The target is the fructose-specific EIIABC component of a Collinsella phosphotransferase system (PTS), possibly just one domain of that protein. The site combines a helical surface with neighboring loops and strands, and is largely nonpolar with charged residues interspersed. The binder is a helical miniprotein of 63 residues.

Target sequence: MERVFTQDQVLLDLGASCAEDVFRAVADRAQSLGIASADGAYQGLLEREREVATGLMDGYAIPHTKCPAIERAAMFYVRTAAPLEWQTMDDQPVQHLFVLMAPHANGGEEHLKLLSALATCLLKDEFKNAVATAERAEDVVSIVMEHIEKECE

Starting binder: MKEFFENLSALRFFRFFVEVLLEYLKDSPDAISLEEIKRMIREFAKKNGIPDEVVEYYLEKLR

The predicted pose of the binder on its target:
């Protein structure tokens, strides 16, 4: 079974100035991993963000897309080098992003379960602090997957 | 005061989650059913302390 979130899907200290820079970097990484075509994933993320911004609170956002360019469900974590201007619920900039990709036809329920579990985790200060301070990709994966799996039980 | 802020954050995340669920239902009605959407809404609300009257308000909008 392919994993939704691996250390190759963690981008730390990303030099980005805007949402488009983040989406390009994630889309390129997704293509290198066989998850999606880069141009399709990029456009899907951009178009979805323009419909309703995905910025939440406390420096977090959950950009996402469900489109034919995506071959399999995946989650990426991005921590930018500096906070980014982003439309959010608390008017704070974003520095932490969980980017979700889902195929158009299948995987909808599993993708929504992942989103639900992630949203529940992001309500907890313990989770946000652990993710924000992790310095290694494998530690981010361990923290995130442990918490996500607990919420899916 | 803290409980008030925690409830407000949960309500904001709930609205976000419901909006995403509705987009998936609209975009892919064959991939997920309205009943599954309602179940996911109830489960999220139970886990995160969303008041029943708020949940019922959203569920009645899903017809």
């Amino acid at each position: 079974m392919e994993r939704v979130f691996t250390q190759d899907q963690v981008l730390l200290d990303l030099g980005a100035s805007c949402a488009e820079d983040v989406f390009r970097a994630v889309a390129d990484r997704a293509q290198s991993l066989g998850i999606a075509s880069a141009d399709g994933a990029y456009q899907g993320l951009l178009e979805r963000e323009r419909e309703v911004a995905t910025g939440l609170m406390d420096g977090y956002a959950i950009p996402h897309t469900k489109c034919p360019a995506i071959e399999r469900a995946a989650m990426f974590y991005v921590r930018t080098a500096a906070p980014l201007e982003w439309q959010t619920m608390d008017d704070q900039p974003v520095q932490h992003l969980f980017v979700l990709m889902a195929p158009h036809a299948n995987g909808g329920e599993e993708h929504l379960k992942l989103l639900s579990a992630l949203a529940t985790c992001l309500l907890k200060d313990e989770f946000k602090n652990a993710v924000a301070t992790a310095e290694r990709a494998e530690d981010v994966v361990s923290i995130v997957m442990e918490h996500i799996e607990k919420e899916c039980e | 005061m803290k409980e008030f802020f925690e409830n407000l954050s949960a309500l904001r995340f709930f609205r976000f989650f419901v909006e995403v669920l509705l987009e998936y239902l609209k975009d892919s009605p064959d991939a997920i059913s309205l009943e599954e959407i309602k179940r996911m809404i109830r489960e999220f609300a139970k886990k995160n302390g969303i008041p029943d009257e708020v949940v019922e308000y959203y569920l009645e909008k899903l017809r």

All structures are computed, and every statement about binding is a prediction drawn from a modeled interface rather than a measurement.

The first mutant combines E23W and F44L. Binder Glu23, in helix 1, forms a salt bridge with target Arg48 but lies near the like-charged Glu51, while Phe44, in helix 2, rests on target Ala119. The pair is predicted to be deleterious. Trp23 lies against target Arg48, His64, Thr65 and Lys66 and hydrogen-bonds to Glu51, whereas Leu44 only grazes Ser116 and Thr120. Losing either the salt bridge or the Ala119 contact could be responsible.

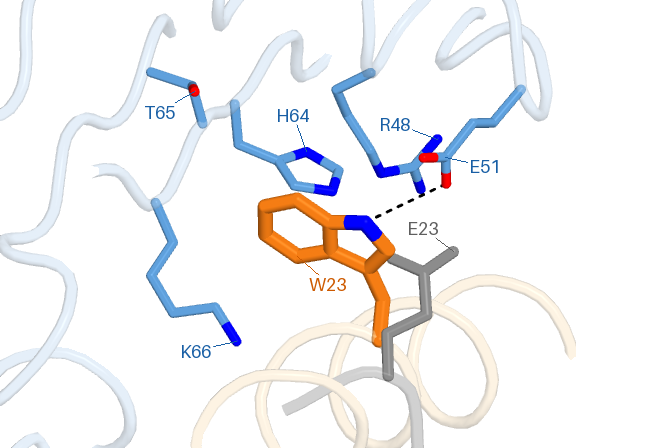
E23W beside target Arg48, Glu51, His64, Thr65 and Lys66, with the old side chain gray, the new one orange and target residues blue. These views use one predicted model apiece and draw its polar contacts as dashes; the text counts only contacts that most of the models share.

R39P and K47A both fall in helix 2, where Arg39 pairs with target Glu109 and Lys47 hydrogen-bonds to the backbone of target Glu151. Predicted affinity decreases sharply, and the binder cannot be placed reliably. Proline probably disrupts the helix, although the removal of both polar contacts may also matter.

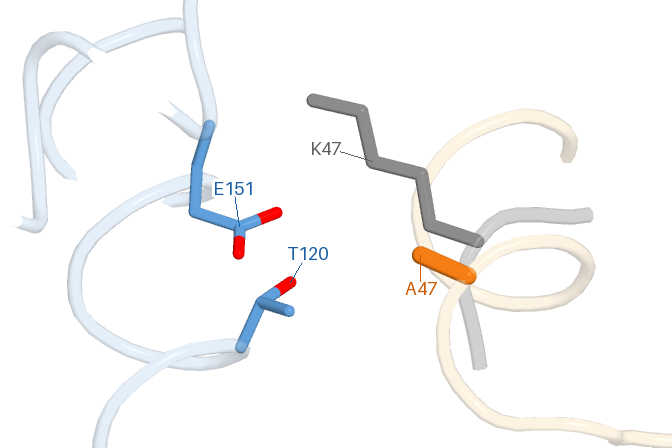
K47A with target Thr120 and Glu151.

S9K and R12L alter the early part of helix 1, where Ser9 touches target Met57 and Arg12 lies against target Met89. Predicted affinity increases greatly, and this mutant becomes the running best. Lys9 keeps the Met57 contact and forms a salt bridge with target Asp58, despite the nearby positive charge of Lys128. Leu12 stays on Met89, which binder Phe13 now reaches too. Charge pairing and a better nonpolar match to methionine are both plausible contributors.

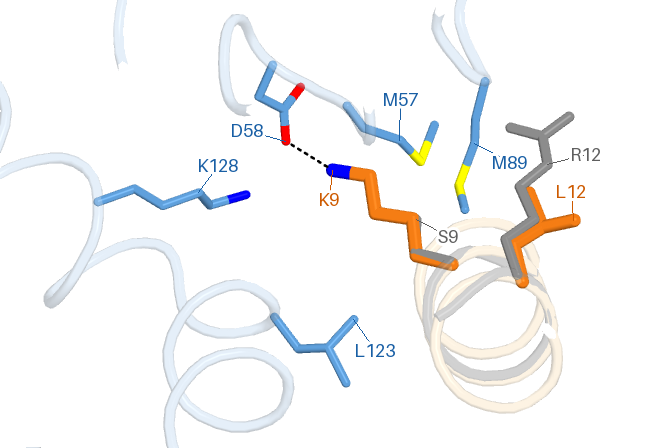
S9K and R12L near target Met57, Asp58, Met89 and Lys128.

L21I changes a helix 1 residue that sits against target Leu112. The swap is predicted to be neutral and is not carried forward. Ile21 makes the same contact, suggesting that either aliphatic shape serves here.

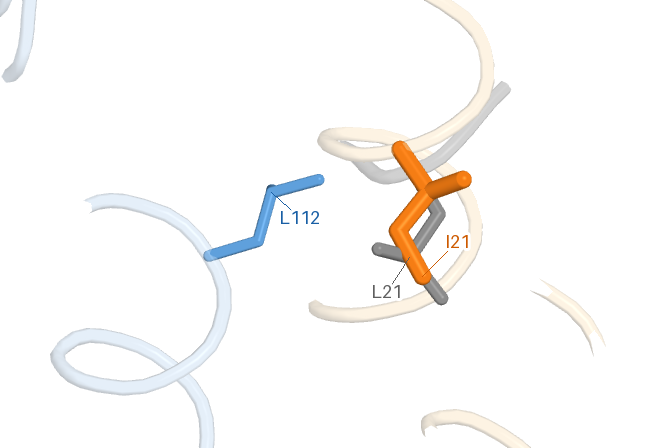
L21I opposite target Leu112.

L12R restores the original arginine in place of the leucine on target Met89, leaving Lys9 intact. Predicted affinity decreases. Arg12 still touches Met89 and adds a hydrogen bond to its backbone, but binder Phe13 loses its contact with that residue. This mutant isolates a benefit from Leu12, probably because a nonpolar side chain suits the methionine better than a charged one.

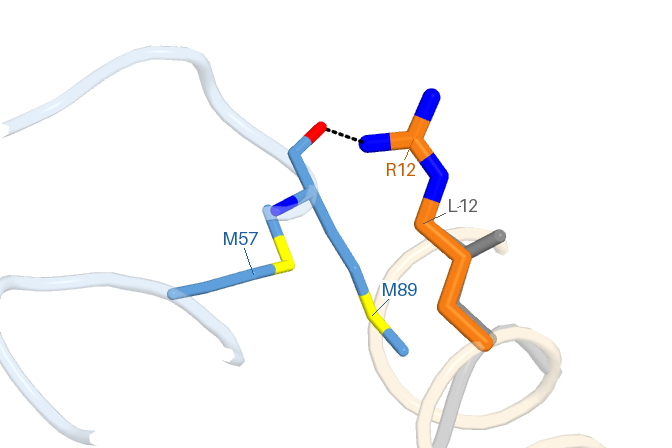
L12R with target Met57 and Met89.

The next mutant pairs A10S, at a helix 1 position that just brushes target Leu123, with L12F, at the Met89 contact. The combination is predicted to be deleterious. Ser10 remains marginal, and Phe12 spans target Met57 and Met89, while binder Phe13 again parts from Met89. The added ring may crowd its neighbor, but a cost from the serine cannot be excluded.

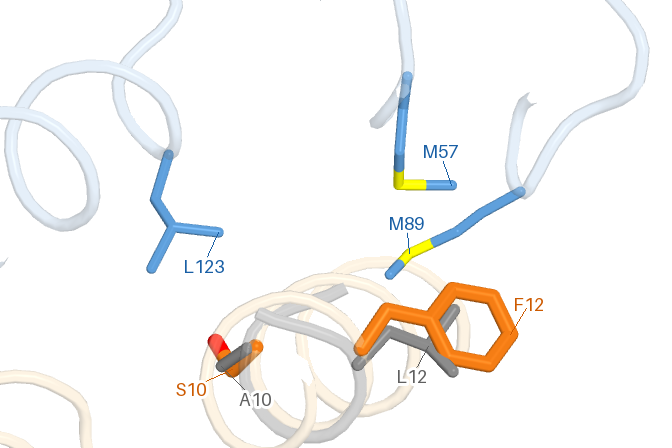
L12F and A10S near target Met57, Met89 and Leu123.

F16V and L21A shrink two side chains of helix 1. Phe16 covers target Thr54, Leu56, Ile62 and Met89, and Leu21 meets Leu112. Predicted affinity falls. Ala21 still touches Leu112, but Val16 scarcely reaches Leu56, Ile62 or Met89. Less nonpolar surface is presumably buried, though the loss cannot be assigned to either swap alone.

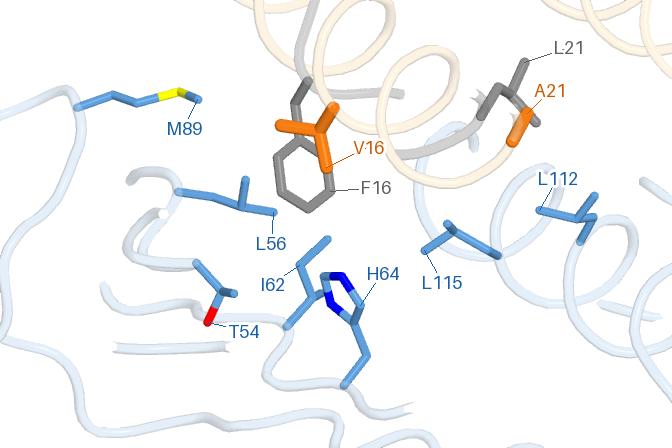
F16V and L21A with target Thr54, Leu56, Ile62, Met89 and Leu112.

P51S replaces a binder loop residue that has no persistent contact with the target. Predicted affinity is essentially unchanged, and the running best stays as it is. Ser51 is equally uninvolved, which likely explains the tolerance.

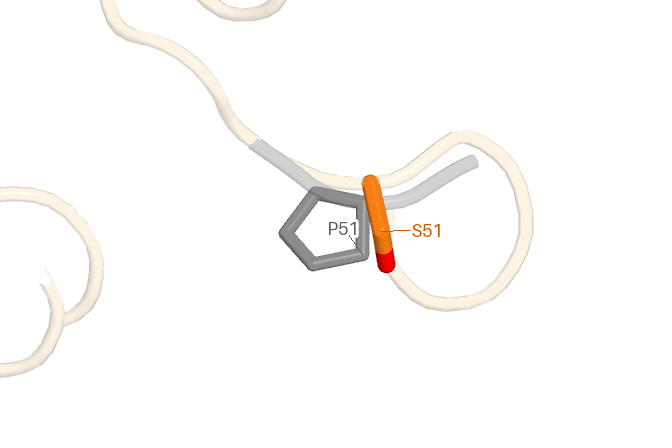
P51S, with no target residue close enough to be drawn.

F17V is combined with I32M. Phe17, in helix 1, lies across target Leu115 and Ser116, while the loop residue Ile32 is only in glancing contact with target Glu109 and Leu112. The mutant is predicted to be strongly deleterious, and its position on the target is uncertain. Removing the ring may leave a gap against the target helix, although the methionine could also contribute.

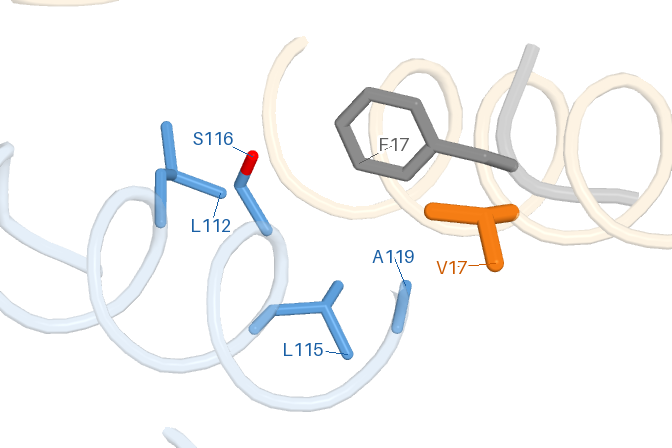
F17V facing target Leu112, Leu115, Ser116 and Ala119.

V20I adds a methylene group to a helix 1 residue seated on target Leu115. Predicted affinity decreases. Ile20 keeps Leu115 and also reaches target His64, so lost contacts do not explain the result. The space may simply fit valine better.

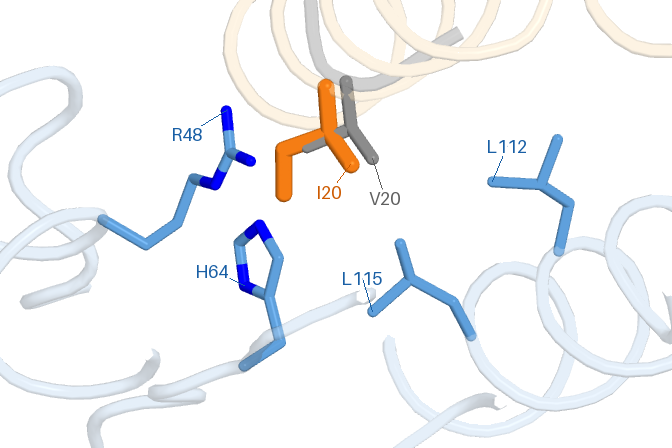
V20I with target Arg48, His64, Leu112 and Leu115.

A10L enlarges the alanine at the fringe of target Leu123. The swap is predicted to be highly deleterious. Leu10 makes fuller contact with Leu123, but binder Leu12 and Phe13 both lose target Met89, and Phe17 loses target Leu115. The extra bulk appears to shift helix 1 out of its seat.

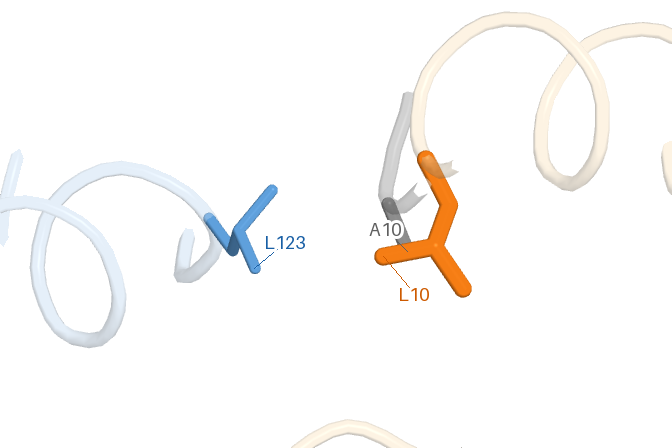
A10L next to target Leu123.

V20I, at the Leu115 contact, is then paired with Y24M. Binder Tyr24 nestles among target Lys66, His111 and Leu112 and hydrogen-bonds to His111. Predicted affinity drops steeply, with no dependable model of the complex. Because V20I alone costs less, the tyrosine's ring or hydroxyl probably accounts for the additional loss.

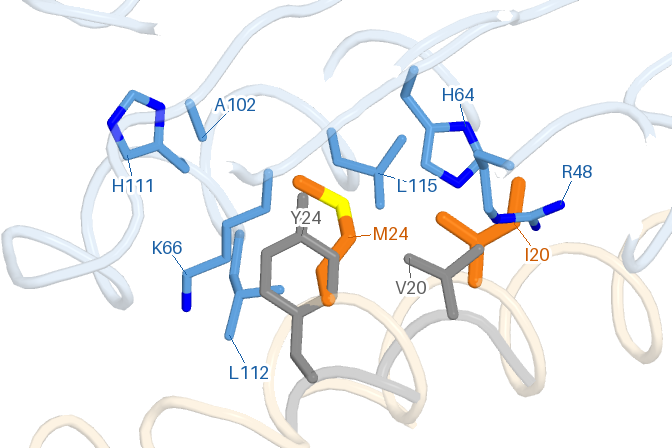
Y24M and V20I with target His64, Lys66, His111, Leu112 and Leu115.

N48D changes a helix 2 residue that hydrogen-bonds to target Thr120 and leans on Leu123. A large decrease in affinity is predicted, and the binding mode is left unresolved. Aspartate has nearly the same shape, so the likely cause is the loss of the amide donor or the placement of a charge beside leucine.

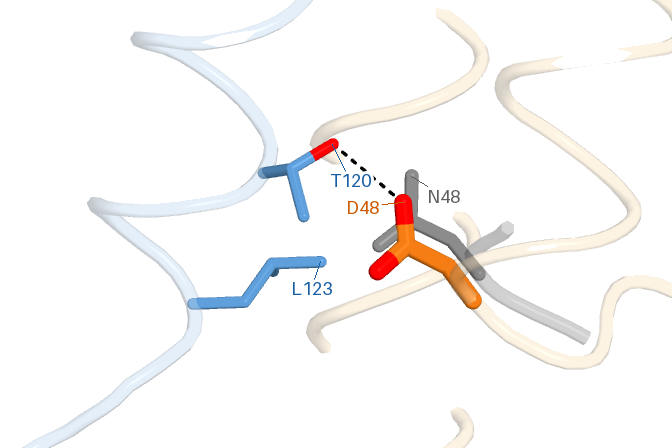
N48D with target Thr120 and Leu123.

L21E puts a carboxylate where the binder meets target Leu112. It is predicted to be severely deleterious, and no trustworthy arrangement emerges. Since isoleucine is tolerated here, the cost probably lies in stripping water from a charge against a nonpolar surface.

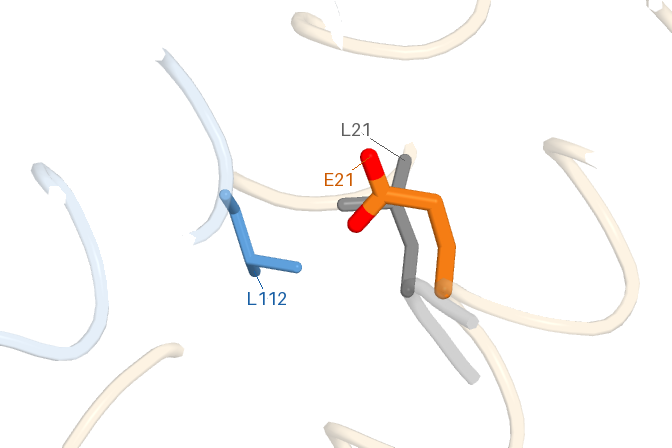
L21E opposite target Leu112.

Y24W and I37H replace the tyrosine bonded to target His111 and a helix 2 isoleucine that only skims target Leu112. Predicted affinity decreases greatly, and the docking is again uncertain. Tryptophan is bulkier and lacks the hydroxyl, while histidine may disturb the binder's own packing. The two effects cannot be separated.

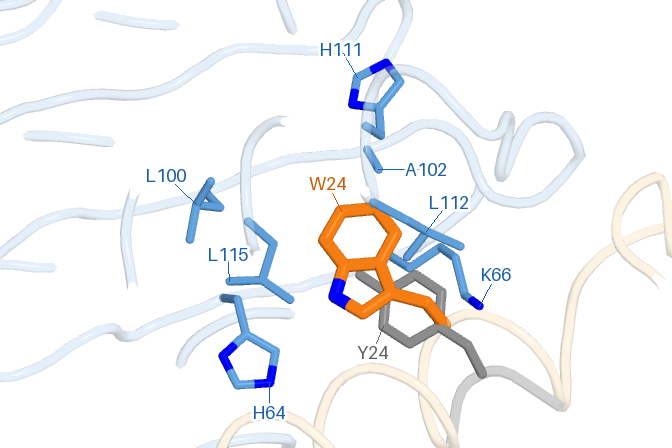
Y24W among target Lys66, Ala102, His111 and Leu112.

F13M changes the helix 1 residue surrounded by target Leu56, Met57, Met89, Ala119, Leu122 and Leu123. The swap is predicted to be beneficial and gives a new running best. Met13 keeps Leu56, Met57, Ala119 and Leu123 but gives up Met89 and Leu122. Meanwhile, binder Leu12 gains target Met57 and Phe16 gains target His64. A slimmer, flexible side chain may let the surrounding helix settle more comfortably.

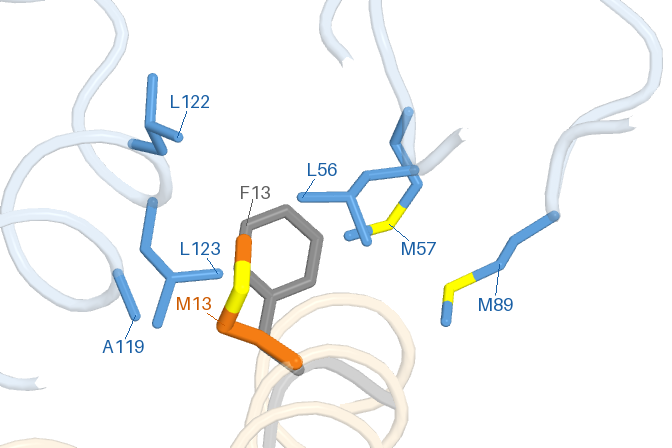
F13M with target Leu56, Met57, Met89, Ala119, Leu122 and Leu123.

The best design overall carries S9K, R12L and F13M. Its predicted affinity is far higher than that of the starting binder, and its interface is modeled with confidence.

Final binder: MKEFFENLKALLMFRFFVEVLLEYLKDSPDAISLEEIKRMIREFAKKNGIPDEVVEYYLEKLR

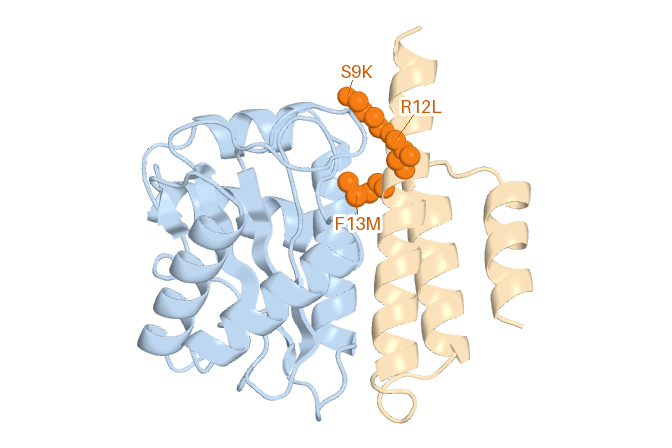
The final complex, with the target pale blue, the binder pale orange and side chains that differ from the start as orange spheres.

For this target, the predictions favor a binder whose first helix presents a closely fitted nonpolar face. That face has leucine at position 12 against target Met57 and Met89, methionine at 13 between the target's Leu56 loop and Ala119 helix, valine at 20 on Leu115, and leucine or isoleucine at 21 on Leu112. The aromatic Phe16, Phe17 and Tyr24 appear worth keeping, although each was changed only alongside another swap.

Among polar contacts, the predictions support a neutral amide at binder position 48 beside target Thr120. The best model also pairs binder Lys9, Glu23 and Lys47 with target Asp58, Arg48 and Glu151, respectively, though their individual contributions are not established. The predictions disfavor extra bulk at positions 10 and 20, arginine at 12, negative charge at 21 or 48, and probably proline within helix 2.